# Substitutions in an antibody Fv against a bacterial DNA methyltransferase

The target was the bacterial 6-O-methylguanine DNA methyltransferase, DNA binding domain protein.

Target sequence: MKNKKDNIFEEIYKIVKKIPCGKVATYGQIAIMIGNPRLSRVVGYAMSSCPYKDVPCHRVVNRFGELAKTFGENGSEEQKIRLENEEVYVEESGCVDLKEYIWNGK

Starting Fv, numbered sequentially along each chain: VH: EVQLVQSGAEVKKPGESLKISCKGSGYTFAHYYLGWVRQMPGKGLEWMGIIDTDDGDTRYSPSFQGQVTISADKSITTAYLQWSSLKASDTAMYYCARLDQPENNQYWGQGTLVTVSS VL: DIVMTQTPLSSPVTLGQPASISCRSSQSLDENYGFIWLSWLQQRPGQPPRLLIYDLSNRASGVPDRFSGSGAGTDFTLKISRVEAEDVGVYYCMQDTHDPYTFGGGTKVEIK

Here is the predicted structure of the unmutated complex.
Amino acid sequence: MKNKKDNIFEEIYKIVKKIPCGKVATYGQIAIMIGNPRLSRVVGYAMSSCPYKDVPCHRVVNRFGELAKTFGENGSEEQKIRLENEEVYVEESGCVDLKEYIWNGK
Amino acid sequence: EVQLVQSGAEVKKPGESLKISCKGSGYTFAHYYLGWVRQMPGKGLEWMGIIDTDDGDTRYSPSFQGQVTISADKSITTAYLQWSSLKASDTAMYYCARLDQPENNQYWGQGTLVTVSS
Amino acid sequence: DIVMTQTPLSSPVTLGQPASISCRSSQSLDENYGFIWLSWLQQRPGQPPRLLIYDLSNRASGVPDRFSGSGAGTDFTLKISRVEAEDVGVYYCMQDTHDPYTFGGGTKVEIK
């Protein structure tokens, strides 16, 4: 089978499913949790490609809390709406306050 | 709108110092890596180095290590490329570029022509 | 350093005809999980470079679908299905799999 991407994406989605409503995680945090901190770029691809409605890919942000420019069909505006519906405030800068919203990984 | 605006062309003599700049606007400067690229006349592109504009951590390509200094001042959203003693072989066009990850966009400055001649 | 070797050095093309540019790396760029961090840039005369293709085969925003990238291992190709006058310039491959990032030597596309 040619698609090594599918195996790593499924591992990523298992972790992302654990992020609670009202919290966020970073690409780097997810990469560390799958055992390879160099895979944050791969985590980004998994978030933008997510085929599952029950995987909260909108809860993943960069190390500054910044929303993804390429999230879903409408970019960061779509991600912002989903986060705000979960009472995660997106600041005027386009960032989430990680001190308030970061998931502890548990 | 994301913009990278570089300082103007320079004409210098060998042995002189020089510091050229790249000012970013339209985005949060400290959230993106910034790189410098050299293009010698009639030649291709060469990565010189990359800086994390948040903390100043800089990675140089080996052939440029010790030859230039890359720095940034995030309070004025500006990155710098600096020589302590120019050589004629430093004559080139110099570009700054913003490297997006994981979003995979690139933004390039307009270039700064540096001419070093006797 | 990974050496990126482009061929041809110059590609004169009749308007409306295809062009194909090759890039070869000194080491495999197939790092992990099927991802290849190879980009193609276009530099029009007198202008800074512009990203065309990122991560092997993805077109950057605003890039026409006549541009496509492909490859595996050490061999990569940029294709222009129908060359237009605006496509004149120099094309570079770039790898960012390994530090330092390195460019190919460039391929000039010109209208004959």

All structures and binding changes described here were computed by a model, and none was measured.

## Round 1: VL F35R + D55S

VL F35R + D55S was predicted to bind far worse than its parent, the starting design. VL Phe35 had rested against the target's helical residues Lys5, Phe9, Val42 and Tyr45, while VL Asp55 paired with target Arg41 and hydrogen-bonded to Tyr45. The variant could not be placed reliably. Adding positive charge and removing negative charge probably suited this basic patch poorly, though the effects were not separated.

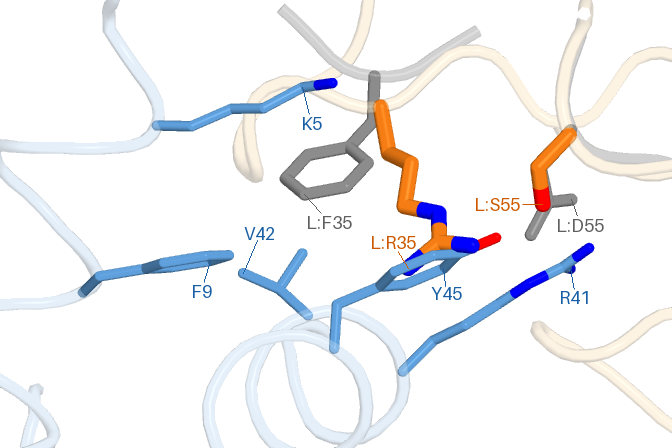
VL F35R + D55S laid onto the parent's pose by target Lys5, Phe9, Arg41, Val42 and Tyr45, with old side chains gray, new ones orange and target residues blue. Dashes in these pictures mark polar contacts in a single prediction; the text goes by what most predictions agree on, which may be fewer bonds.

## Round 2: VH Y32S + VL W37S

With VH Y32S + VL W37S, predicted affinity was much lower. In the parent, VH Tyr32 hydrogen-bonded to target Lys69, and VL Trp37 lay across target Arg41, Val42 and Tyr45. No dependable binding geometry emerged, but serine was presumably too short to stand in for either aromatic side chain.

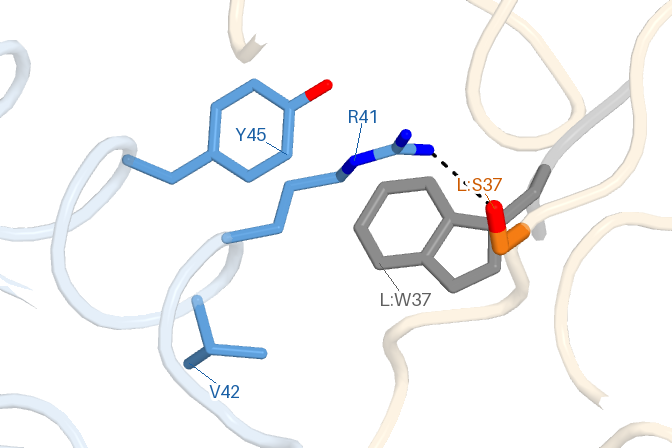
VL W37S beside target Arg41, Val42 and Tyr45.

## Round 3: VL G34W + W37Y

VL G34W + W37Y ranked far below the parent. VL Gly34 had only grazed target Lys4 and Lys5, and the variant's own contacts were uncertain. Tryptophan may have crowded that part of CDR-L1, or tyrosine at VL 37 may have covered the target helix less fully than the indole had.

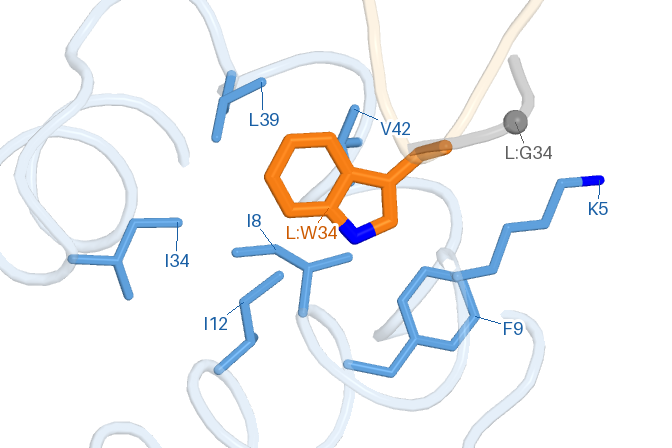
VL G34W superposed on the parent's pose, near target residues including Lys5, Ile8, Phe9 and Val42.

## Round 4: VH H31Y + VL W37Y

Predicted binding was much weaker for VH H31Y + VL W37Y. VH His31 had leaned on Phe64 and hydrogen-bonded to Glu66 in a target loop, an arrangement the longer tyrosine might not reproduce. The model settled on no clear orientation. Replacement of VL Trp37 was a suspect shared with the previous two rounds, although never tested alone.

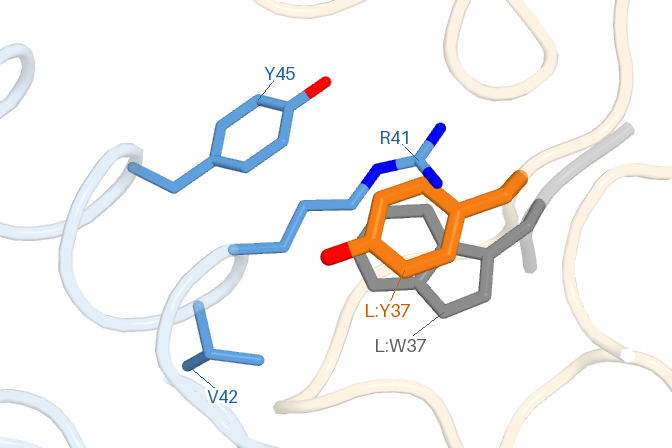
VL W37Y overlaid on the parent's pose, with target Arg41, Val42 and Tyr45.

## Round 5: VH Y32R

VH Y32R was predicted to bind worse than the parent. The substitution exchanged a hydrogen-bond partner of target Lys69 for a side chain of the same charge as that lysine. Repulsion was plausible, as was loss of the ring's shape, but the complex was too uncertain to distinguish them.

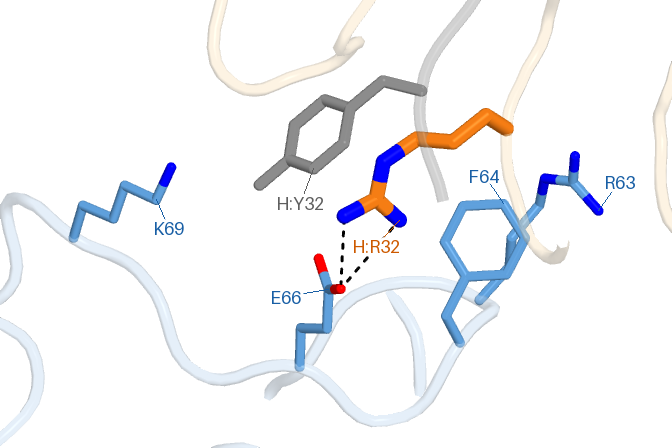
VH Y32R among target Arg63, Phe64, Glu66 and Lys69.

## Round 6: VH D52F + VL D55T

The modelled interface deteriorated with VH D52F + VL D55T. Both aspartates had formed salt bridges, VH Asp52 with target Arg63 and VL Asp55 with target Arg41. The new contacts could not be assigned, but neither replacement carried a charge, so lost ion pairing at either site was a likely cause.

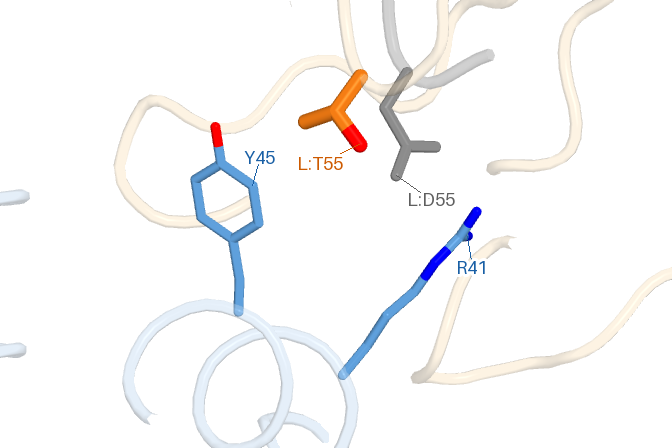
VL D55T next to target Arg41 and Tyr45.

## Round 7: VH N104F

VH N104F ranked higher and became the parent. In CDR-H3, Asn104 had brushed target Arg41 and Tyr45, and the phenylalanine made only glancing contact with Arg41. Elsewhere, VH His31 gained packing against target Glu66. The ring may have helped seat the loop, but its own contacts hardly explained the gain.

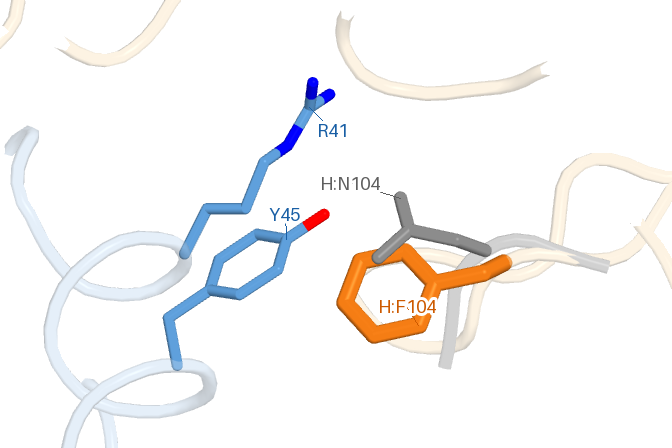
VH N104F with target Arg41 and Tyr45.

## Round 8: VL D96A

VL D96A made predicted binding far weaker than the new parent's. This CDR-L3 aspartate had formed a salt bridge with target Arg41, and the alanine variant had no trustworthy placement. As a lone substitution, it was good evidence that the carboxylate mattered even with VL Asp55 still available to the same arginine.

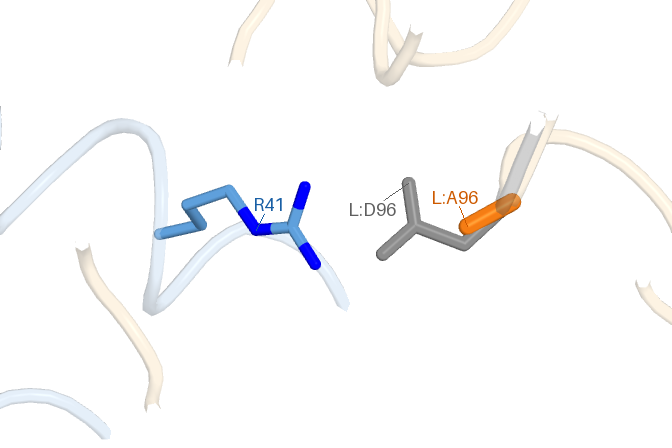
VL D96A laid onto the parent's pose beside target Arg41.

## Round 9: VH T53P + VL D30E

VH T53P + VL D30E ranked lower than the parent. Neither original residue had touched the target consistently, and the variant's orientation was unresolved, so contacts gave no explanation. Proline could conceivably have distorted CDR-H2 between VH Asp52 and Asp54, which met target Arg63 and Phe64.

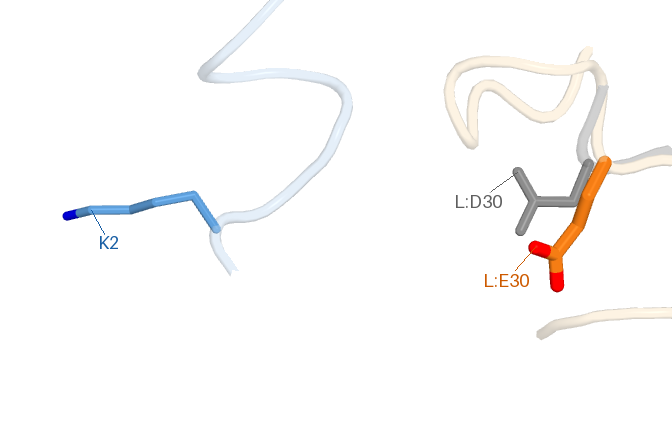
VL D30E and target Lys2.

## Round 10: VH D100N

Predicted affinity was higher with VH D100N, which was carried forward. Neither side chain made lasting contact with the target, and the hydrogen bond from VH Tyr32 to target Lys69 dropped out. Removing the charge may have favored a useful CDR-H3 conformation, but the contacts did not account for the result.

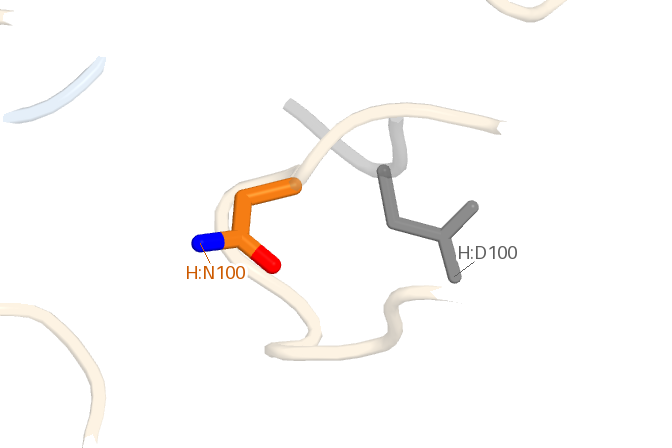
VH D100N, with the old binder laid onto the new pose and no target residue near enough to draw.

## Round 11: VL D55A

The modelled interface deteriorated sharply with VL D55A. The aspartate had paired with target Arg41 while both packing against and hydrogen-bonding to Tyr45. Alanine could supply neither polar interaction, and no convincing complex emerged. This suggested that losing the same carboxylate had also contributed in rounds 1 and 6.

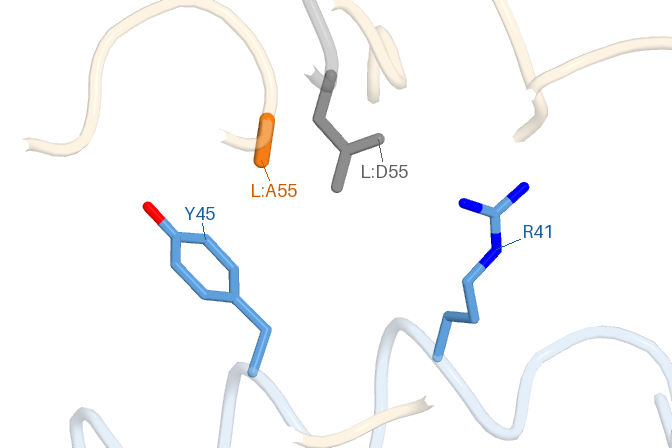
VL D55A alongside target Arg41 and Tyr45.

## Round 12: VH N105D + Q106M

VH N105D + Q106M was predicted to bind better, and both substitutions joined the parent. Neither position engaged the target steadily, before or after. New packing appeared elsewhere: VH Pro102 against target Tyr27, VH Phe104 against target Arg41, and VL Tyr33 against target Lys4. That pointed to an indirect adjustment of the fit, which could not be assigned to either substitution alone.

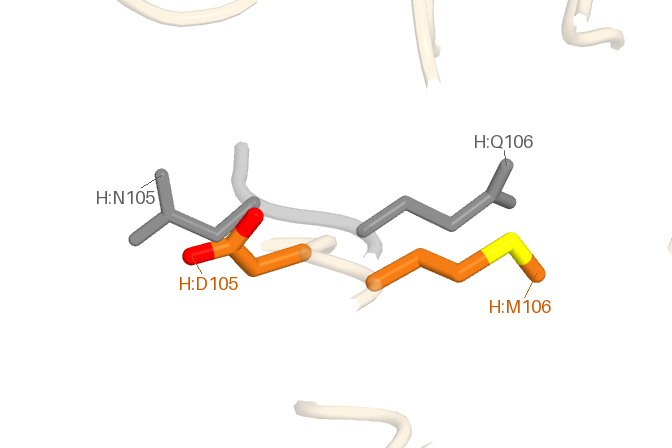
VH N105D + Q106M, with no target residue close enough to show.

## Round 13: VH Q101D + VL A60F

VH Q101D + VL A60F gave stronger predicted binding and became the parent. VH Gln101 had skimmed target Arg41, and the aspartate lightly touched both Ser40 and Arg41. VL 60 had no persistent target contact with either side chain. Extra negative charge near the arginine may have helped, but no salt bridge appeared, and the phenylalanine's share was unknown.

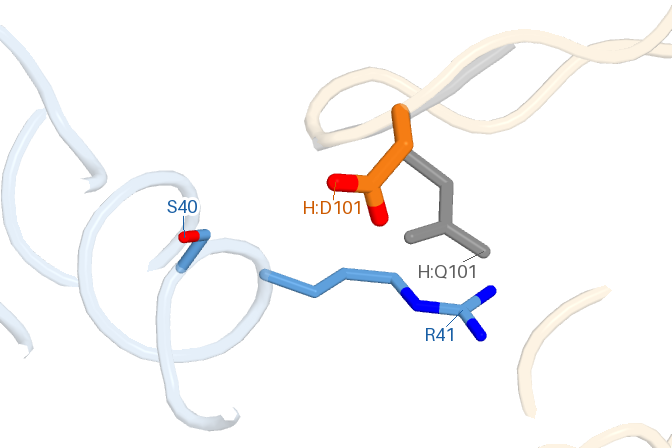
VH Q101D near target Ser40 and Arg41.

## Round 14: VH F104N + VL W37F

VH F104N + VL W37F ranked far lower than the parent. Phenylalanine at VL 37 kept the contact with target Arg41 but lost the tryptophan's reach to Val42 and Tyr45. The restored VH Asn104 packed against Arg41, which Phe104 had only grazed in this parent, while VH Glu103 lost a hydrogen bond to target Thr70. Reduced coverage of the helix probably hurt, though reversing round 7 may have too.

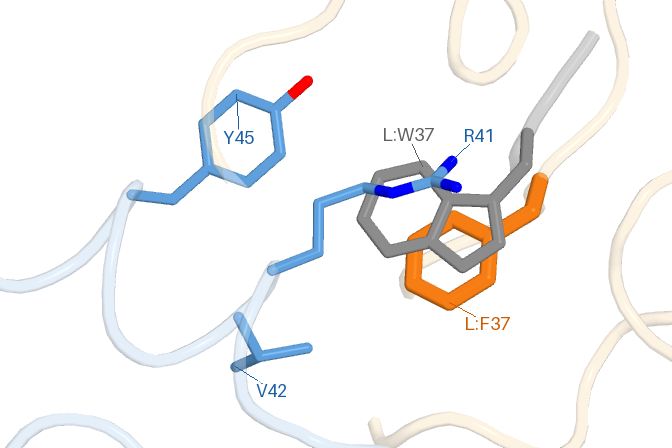
VL W37F with target Arg41, Val42 and Tyr45.

## Round 15: VL N32G + W37Y

For VL N32G + W37Y, predicted affinity was lower. VL Tyr37 held on to target Arg41 but no longer covered Val42 or Tyr45, again suggesting that a single ring was too small. At VL 32, faint contacts with target Leu39 and Val42 gave way to an equally faint one with Lys4, and glycine's flexibility may have added to the cost.

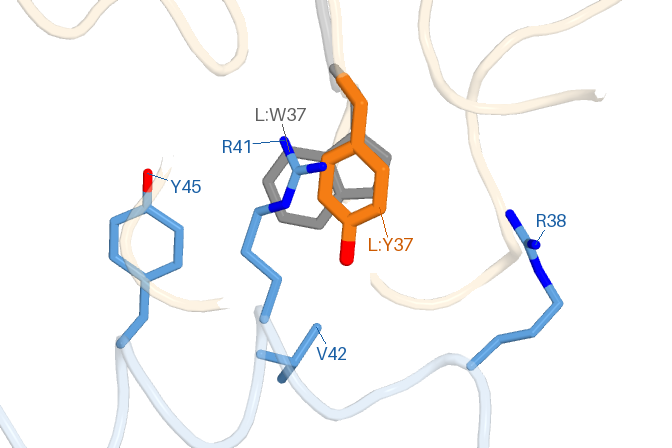
VL W37Y beside target Arg38, Arg41, Val42 and Tyr45.

## Round 16: VL F35I

VL F35I was predicted to bind far worse. Isoleucine still met target Phe9, Val42 and Tyr45 but lost Lys5, and nearby VL Trp37 lost its packing against Val42 and Tyr45. Hydrophobicity alone seemed insufficient, and the flat phenyl ring probably both filled the site and helped position the tryptophan.

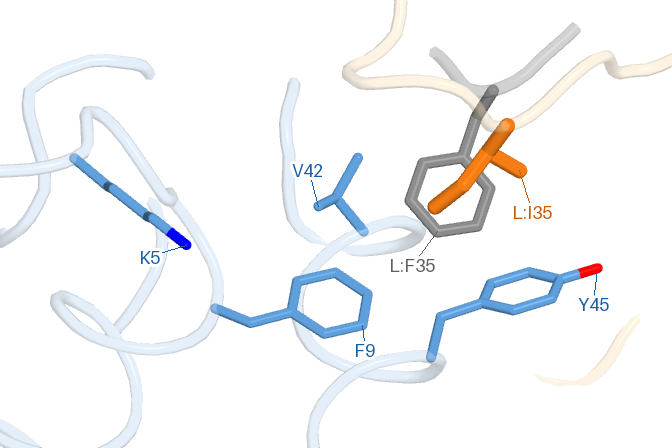
VL F35I among target Lys5, Phe9, Val42 and Tyr45.

## The resulting design

The best design was the parent established in round 13, which ranked far above the start. It carried VH D100N + Q101D + N104F + N105D + Q106M and VL A60F.

Its sequence: VH: EVQLVQSGAEVKKPGESLKISCKGSGYTFAHYYLGWVRQMPGKGLEWMGIIDTDDGDTRYSPSFQGQVTISADKSITTAYLQWSSLKASDTAMYYCARLNDPEFDMYWGQGTLVTVSS VL: DIVMTQTPLSSPVTLGQPASISCRSSQSLDENYGFIWLSWLQQRPGQPPRLLIYDLSNRFSGVPDRFSGSGAGTDFTLKISRVEAEDVGVYYCMQDTHDPYTFGGGTKVEIK

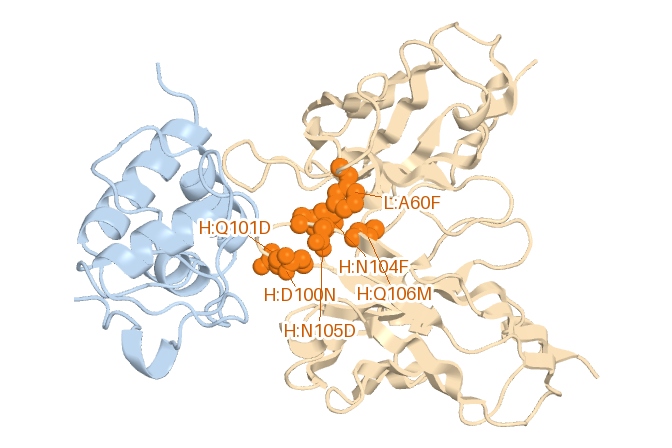
The whole final complex, with the target pale blue, the binder pale orange and side chains that differ from the start as orange spheres.

## What this target wants from a binder

The predictions favored broad aromatic side chains and carboxylates against the target's helices. VL Phe35 and Trp37 covered target Val42 and Tyr45, while VL Asp55 and Asp96 paired with target Arg41. Single substitutions supported Phe35 and both aspartates. Trp37 was only changed alongside other residues, but every variant lacking it ranked lower. VL Tyr33, packed against target Lys4, Ile8 and Leu39, and VL Asn58, hydrogen-bonded to target Tyr45, completed this patch but were never varied.

VH engaged the target's loops mainly through acidic and hydrogen-bonding side chains. VH Asp52 paired with target Arg63, VH His31 met target Phe64 and Glu66, and VH Glu103 hydrogen-bonded to the backbone of target Lys69 and Thr70. The bond from VH Tyr32 to Lys69 was present again in the final model.

Every predicted gain included a change at CDR-H3 positions with little or no direct contact. The predictions therefore favored tuning that loop while preserving the central contacts, and disfavored shrinking the VL aromatics, removing the acidic partners of Arg41, or placing arginine near the target's basic residues.